Nanobody design against a phage ABA sandwich domain-containing protein

Target, a phage ABA sandwich domain-containing protein from Pseudomonadota: MTTDRELLELAAKAAGIEINYARQRERDESVYQGIGLWTNTQTTWNPLTDDGDALRLAVTMNADITIGKSVKVVLFSPILKEEDSICGKWVVQGRNDASAVRECIVRAAASIGEDMP

Starting nanobody, numbered sequentially along the chain: QVQLVESGGGLVQAGGSLRLSCAASGYTDSINFMGWYRQAPGKERELVAGIYILLGGTYYADSVKGRFTISRDNAKNTVYLQMNSLKPEDTAVYYCAALSATEDRRLYWGQGTQVTVSS

A model of the two together, with the target as the first chain:
Amino acid sequence: MTTDRELLELAAKAAGIEINYARQRERDESVYQGIGLWTNTQTTWNPLTDDGDALRLAVTMNADITIGKSVKVVLFSPILKEEDSICGKWVVQGRNDASAVRECIVRAAASIGEDMP
Amino acid sequence: QVQLVESGGGLVQAGGSLRLSCAASGYTDSINFMGWYRQAPGKERELVAGIYILLGGTYYADSVKGRFTISRDNAKNTVYLQMNSLKPEDTAVYYCAALSATEDRRLYWGQGTQVTVSS
Repeated sequence: MTTDRELLELAAKAAGIEINYARQRERDESVYQGIGLWTNTQTTWNPLTDDGDALRLAVTMNADITIGKSVKVVLFSPILKEEDSICGKWVVQGRNDASAVRECIVRAAASIGEDMP
Repeated sequence: QVQLVESGGGLVQAGGSLRLSCAASGYTDSINFMGWYRQAPGKERELVAGIYILLGGTYYADSVKGRFTISRDNAKNTVYLQMNSLKPEDTAVYYCAALSATEDRRLYWGQGTQVTVSS
């Protein structure tokens, strides 16, 4: 079962986002209760909860997003293969609110990150 | 239409350095990824390094990590590949590529620049 933290790390990997691991450790060893990834010393990145982070991830990863009764996301990444068939895919069944769209984008990106060496 | 022009290739001794440049022109507003591919004779073309324009994320092939650095200037139309500690195995034609986020998701290619690393 993949935690939200693990999903964010895989999605960041897919998008080539550099994580400030020193700042991550500092937060993780404190009483502070955030799960976003520190991408510098002052800001976190969390496309599961932040609409702007999710939109920028989708744009970066060339997303096709279909929103009906369910959400389907297909991402295209030149990093994994030169062929035009590479994509991360996800479907969130039976939900179509903003959180479902964010989840779908992140999980599609995480699936790419999971397949990366 | 997007046009890509590479420069900076040449002959260099093993252990040396070279910096490639790629200038993009035309309809560049939709470019969301730029990268460098290389192709040695008899081999398939491979992605060496790439940069996502919006988020700034980078990718490097394992064979070049720690030796090559991709960067983009403030004007957003030019990417560079700094190649350090060059090896004869790096000998190839290097191609700049750009991915357009238009409906057809077209990958645009430069004409290539030769890099030759002698022992």

All structures and binding effects here are model predictions, and experiments might show something different.

1. The nanobody's Leu99, in CDR3, rests against Pro78 in a target loop. Is the L99F mutant predicted to strengthen or weaken binding? Result: Neither; predicted binding stays about the same. Phe99 keeps the Pro78 contact and reaches the target's Asn62, while the nanobody's Asn32 loses its hydrogen bond to the backbone of target Val59. There seems to be room for a ring, but no net benefit from this one. The parent sequence, meaning the best design so far, is unchanged.

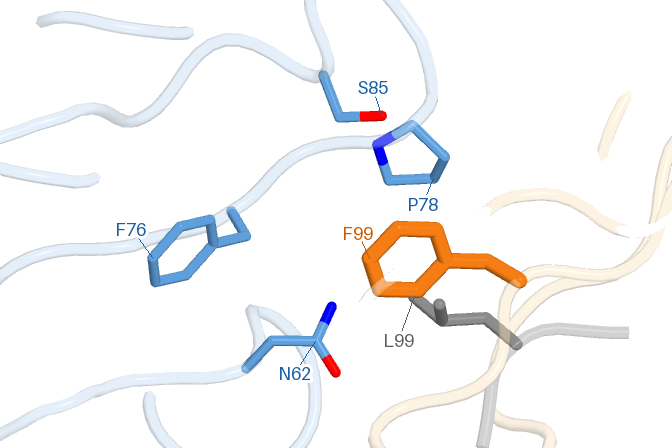
L99F near target Asn62, Phe76 and Pro78, with the old side chain gray, the new one orange and target residues blue. The close-ups each come from a single predicted structure, whose polar contacts are dashed; the text counts only contacts that most of the models share.

2. Tyr59, in CDR2, lies against the target's Ile79. Is binding predicted to survive Y59V intact? Result: Yes, essentially intact. Val59 only grazes the target's Lys13, Gly16, Ile79 and Met116, and the nanobody's Asn32 and Arg105 lose hydrogen bonds to the target backbone. A smaller nonpolar group apparently suffices beside Ile79, but it brings no gain and is not kept.

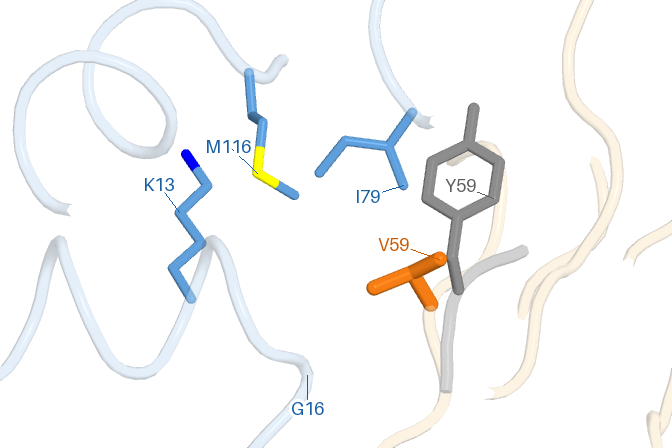
Y59V with target Lys13, Gly16, Ile79 and Met116.

3. Gly57, in CDR2, lightly brushes the target's Ala15, Gly16 and Ile17. Is predicted binding impaired by G57F? Result: Yes, severely, and the swap is dropped. The mutant cannot be placed reliably on the target, so its contacts are unknown. Glycine allows close approach and unusual backbone angles, and either may be needed for neighboring Thr58 to make its backbone hydrogen bond with target Gly16.

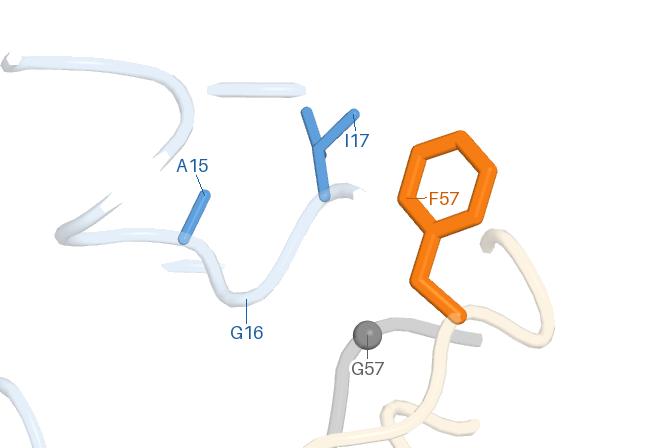
G57F with target Ala15, Gly16 and Ile17.

4. Gly57 skims the target's Ala15 to Ile17, and Leu99 touches its Pro78. Is G57A+L99Y expected to strengthen or weaken binding? Result: It is expected to weaken it greatly, and neither swap is kept. No dependable binding position emerges. Since phenylalanine is tolerated at 99 but not at 57, losing the glycine is the likelier cause, although tyrosine's hydroxyl could also contribute.

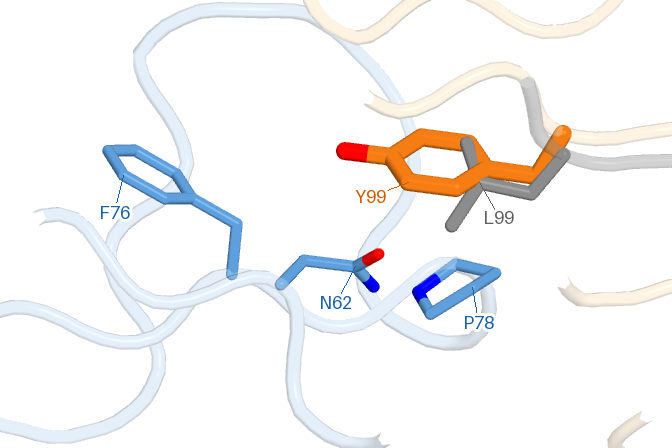
The L99Y swap with target Asn62, Phe76 and Pro78.

5. The parent's Tyr59 leans on the target's nonpolar Ile79. Does modelled binding survive Y59K intact? Result: No, it weakens, and Tyr59 stays. How this mutant sits on the target is uncertain. Given that valine is tolerated, losing the ring is probably not the main trouble. A positive charge may be unwelcome beside Ile79, particularly with the target's Lys13 nearby.

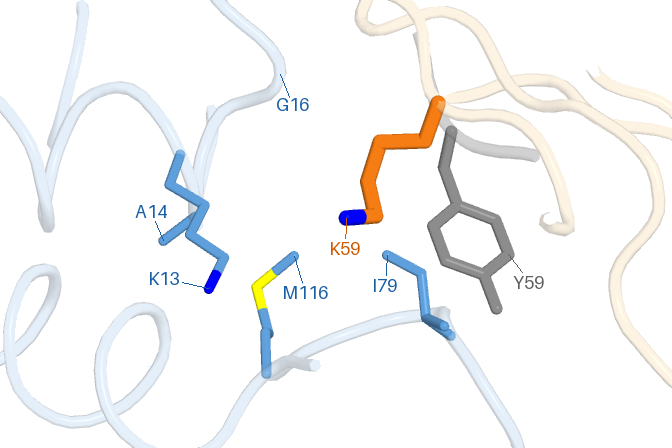
Y59K with target Lys13, Ala14, Gly16, Ile79 and Met116.

6. Arg105, in CDR3, forms a salt bridge with Asp64 on a target strand, hydrogen-bonds to the backbone of Asn62 and lies against Phe76. Is computed binding impaired by R105M? Result: No, it is roughly preserved. Met105 gives up the polar bonds but nestles against Asn62 and Phe76. This suggests that a long, flexible side chain supplies much of what the site needs, even without a charge. With nothing gained, the parent retains Arg105.

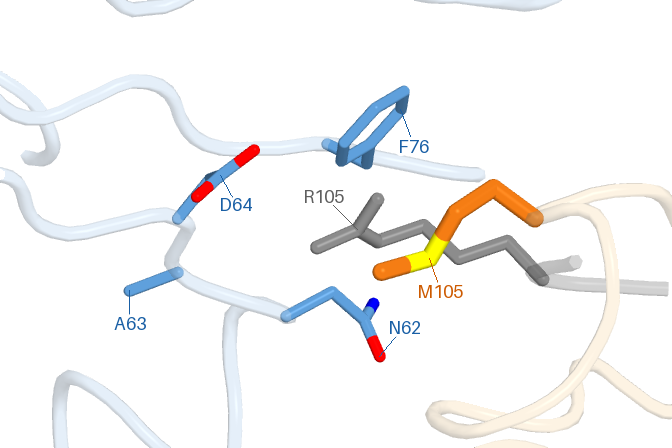
R105M with target Asn62, Ala63, Asp64 and Phe76.

7. Tyr52, in CDR2, sits among the target's Ala15, Thr60, Met61 and Ile79, while Gly57 just reaches Ala15, Gly16 and Ile17. Is Y52L+G57A predicted to strengthen or weaken binding? Result: It is predicted to weaken it sharply, and both swaps are discarded. The modelled complex is too uncertain to show contacts. Every mutant lacking Gly57 has fared badly, which again casts suspicion on that position and leaves the effect of Leu52 unknown.

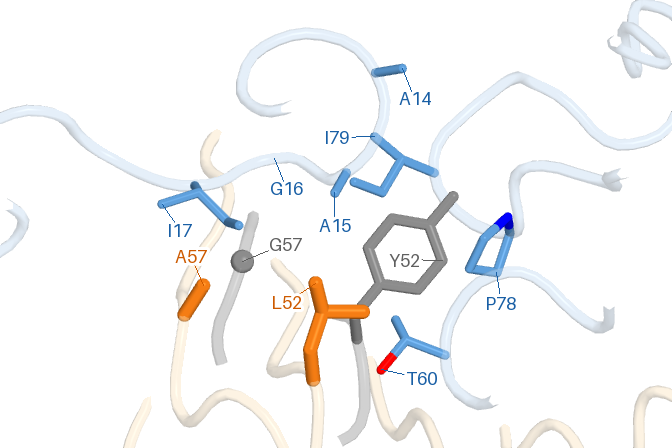
Y52L+G57A with target Ala14, Ala15, Gly16, Ile17, Thr60, Pro78 and Ile79.

8. Tyr52 touches the target's helical residues Ala15, Thr60 and Met61, along with loop residue Ile79. Is binding expected to survive Y52F intact? Result: Yes, and it improves. Phe52 stays against Ala15, Thr60 and Ile79, although the Met61 contact and the nanobody's Arg105 hydrogen bond to the target's Asn62 backbone drop out. The swap removes only a hydroxyl, so this largely nonpolar site probably prefers a ring with no polar group to bury. Y52F joins the parent sequence.

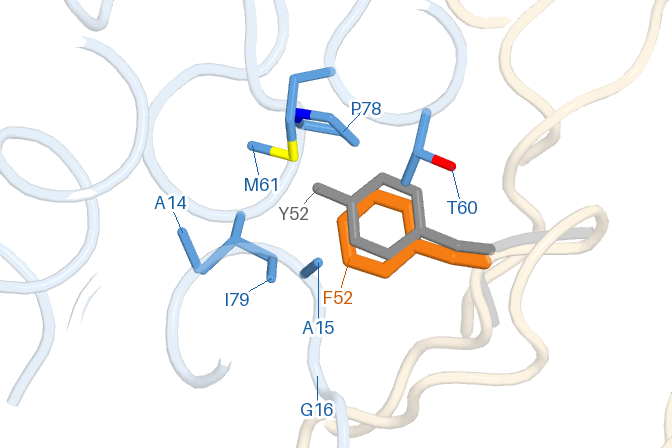
Y52F with target Ala14, Ala15, Gly16, Thr60, Met61, Pro78 and Ile79.

9. Phe33, in CDR1, lies against the target's Pro78. Is predicted binding impaired by F33I? Result: Yes, heavily, so Phe33 stays. Ile33 touches both Pro78 and Ile79, so the contacts alone do not explain the decline. Flat aromatic rings stack well on proline, and a branched aliphatic side chain may be a poor substitute.

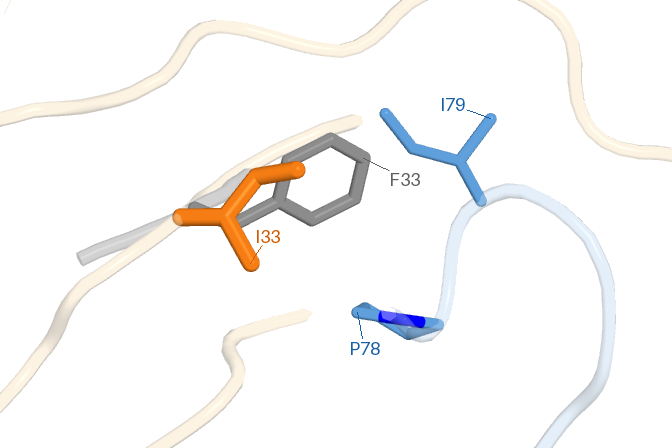
F33I with target Pro78 and Ile79.

10. In the current parent, Asn32 of CDR1 hydrogen-bonds to the target's Asn62, and Tyr59 contacts its Ile79 and Met116. Is N32R+Y59S predicted to strengthen or weaken binding? Result: It is predicted to weaken it, and the pair is set aside. Arg32 lies along the target's Val59 and Asn62 and hydrogen-bonds to that valine's backbone. Ser59 hardly reaches Ile79, and the nanobody's Phe52 loses touch with target Thr60. A small polar residue at 59 may cover the nonpolar patch poorly, but either swap could be responsible.

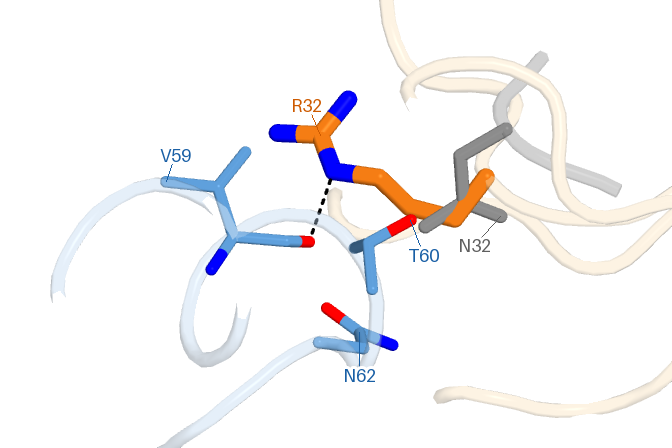
The N32R swap with target Val59, Thr60 and Asn62.

11. Arg105 now pairs with the target's Asp64 and rests against Phe76 and Asp84. Does computed binding survive R105Y intact? Result: No, it weakens, and the arginine remains. Tyr105 contacts Asn62 and Phe76 and hydrogen-bonds to Asp64, but the salt bridge and the Asp84 contact are gone. Uncharged methionine was tolerated in the earlier parent, so charge is unlikely to be the whole explanation. A rigid ring may fit less well than a flexible chain.

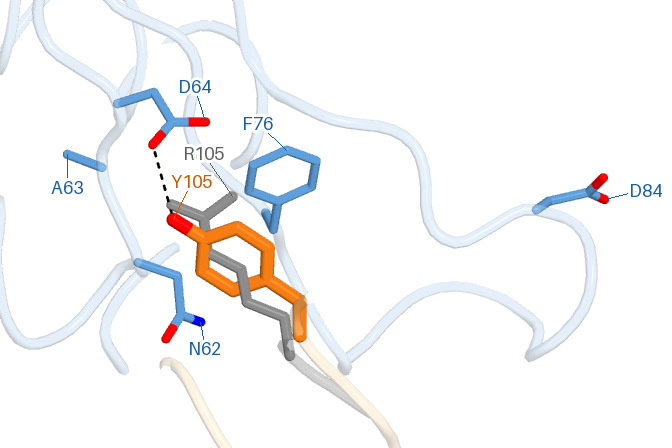
R105Y with target Asn62, Ala63, Asp64, Phe76 and Asp84.

12. Leu55, in CDR2, meets Arg56 and Thr60 on a target helix, and Leu107, in CDR3, meets Glu82 in a target loop. Is modelled binding impaired by L55I+L107M? Result: Not at all; it is enhanced. Ile55 keeps both helix contacts and adds the target's Ile17, whereas Met107 only brushes Pro78 and Glu82. Isoleucine's branching may suit the space between Ile17 and the helix, though neither swap is tested alone. Both enter the parent sequence.

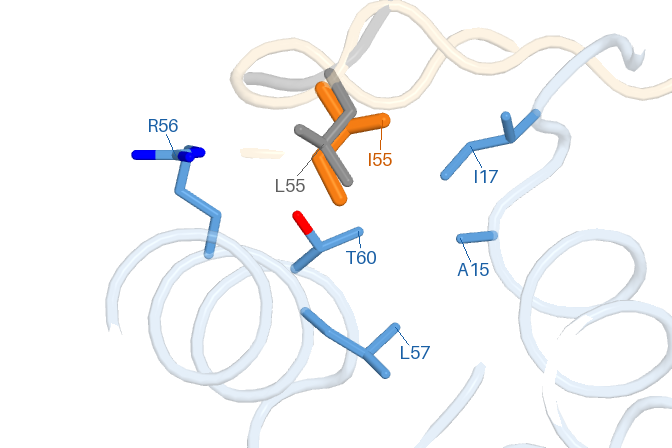
The L55I swap with target Ala15, Ile17, Arg56, Leu57 and Thr60.

13. In CDR3, Asp104 grazes the target's Asp84, while Arg105 forms salt bridges with Asp64 and Asp84 and touches Asn62 and Phe76. Is D104N+R105G expected to strengthen or weaken binding? Result: It is expected to weaken it greatly, and neither swap is kept. Both new residues lack lasting contact with the target. The nanobody's framework residues Arg45 and Trp109 also let go of target Glu82, and Ile55 loses target Arg56. Removing the long side chain at 105 and loosening the loop is a plausible cause, but Asn104 may share the blame.

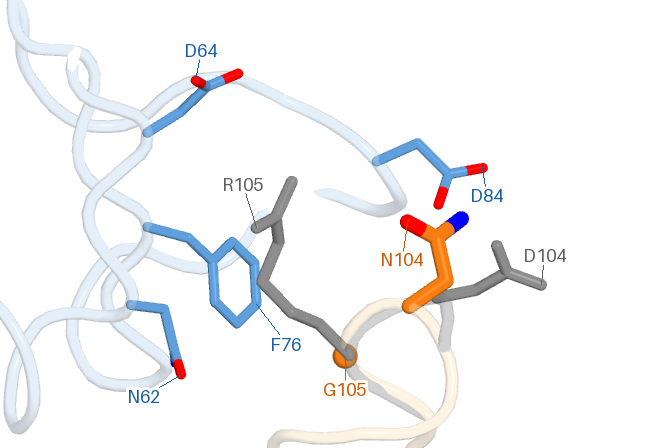
D104N+R105G with target Asn62, Asp64, Phe76 and Asp84.

14. Ile55 fits against the target's Ile17, Arg56 and Thr60. Is binding predicted to survive I55A intact? Result: No, it weakens drastically, and Ile55 stays. The model finds no trustworthy placement for this mutant. Leucine and isoleucine both span this site, and alanine's methyl group is probably too short to supply the same hydrophobic contact.

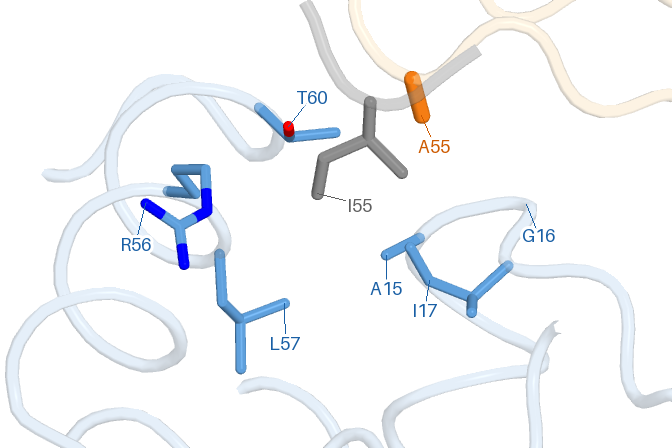
I55A with target Ala15, Gly16, Ile17, Arg56, Leu57 and Thr60.

15. Leu99 rests on the target's Pro78, and Asp104 makes slight contact with its Asp84. Is predicted binding impaired by L99W+D104A? Result: No, it is enhanced. Trp99 extends from Pro78 to Glu82 and Glu83, while Ala104 still only skims Asp84. The nanobody's Phe33 gains target Ile79, the Ala101 backbone hydrogen-bonds to target Asn62, and Asn32 trades its bond with Asn62 for one with the Thr60 backbone. Tryptophan may cover more of the loop than leucine or phenylalanine, and alanine may relieve repulsion from Asp84, but their shares cannot be separated. Both are carried forward.

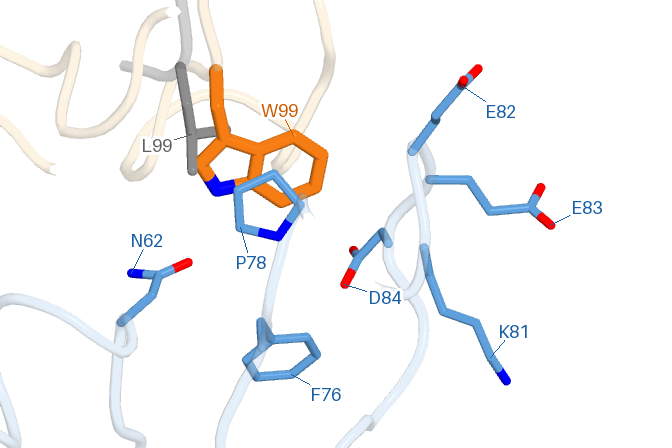
The L99W swap with target Asn62, Phe76, Pro78, Lys81, Glu82, Glu83 and Asp84.

16. In CDR2, Leu54 lies against the target's helical Arg56 and Val59, and Tyr59 against its Ile79 and Met116. Is L54N+Y59F predicted to strengthen or weaken binding? Result: It is predicted to weaken it greatly, and the parent stands. Asn54 only brushes the target's Val59 and Thr60, while Phe59 keeps tyrosine's contacts and adds Ala15 and Gly16. The nanobody's Ala101 and Arg105 lose their hydrogen bonds to target Asn62, though Asn32 regains one. Lost hydrophobic contact at 54 seems the likelier cause, but that swap is not isolated.

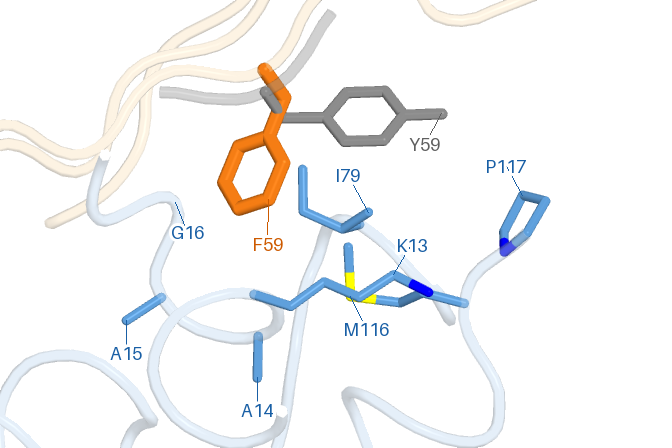
The Y59F swap with target Lys13, Ala14, Ala15, Gly16, Ile79, Met116 and Pro117.

The best design overall is mutant 15, carrying Y52F+L55I+L99W+D104A+L107M. Its interface is modelled with confidence, and its predicted binding is far better than that of the starting nanobody.

Final sequence: QVQLVESGGGLVQAGGSLRLSCAASGYTDSINFMGWYRQAPGKERELVAGIFILIGGTYYADSVKGRFTISRDNAKNTVYLQMNSLKPEDTAVYYCAAWSATEARRMYWGQGTQVTVSS

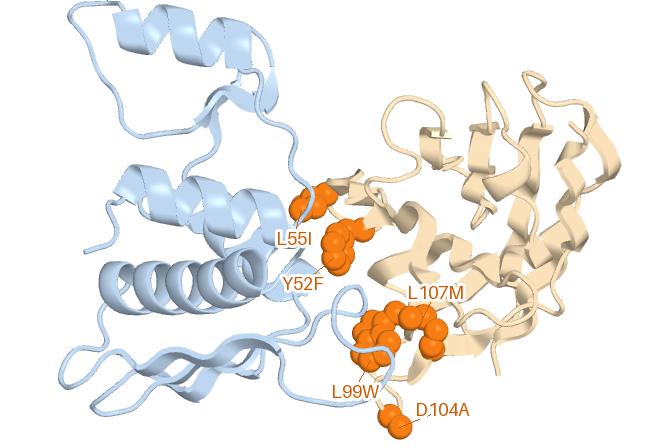
The whole final complex, with the target pale blue, the nanobody pale orange and side chains that differ from the start as orange spheres.

Against this target, the predictions favor nonpolar coverage of the helical surface and the loop at Pro78 and Ile79. On the nanobody, that means phenylalanine at 52 among the target's Ala15, Thr60 and Ile79, an aromatic ring at 33 against Pro78, and a sizable aliphatic residue at 55 between Ile17 and Thr60. Leu54 is probably worth keeping, and position 59 accepts tyrosine or valine. Glycine is favored at 57, next to the backbone hydrogen bond between Thr58 and target Gly16.

On the target's acidic side, the predictions favor a long, flexible residue at nanobody position 105, where arginine reaches Phe76, Asp64 and Asp84. Trp99 and Ala104 are favored as a pair, and framework Arg45 and Trp109 meet target Glu82. The changes to avoid are adding a side chain at 57, shrinking 55 to alanine, and placing isoleucine at 33, lysine at 59 or tyrosine at 105. Polar replacements at 54 and 59 and glycine at 105 also look unfavorable, though the evidence from paired swaps is less certain.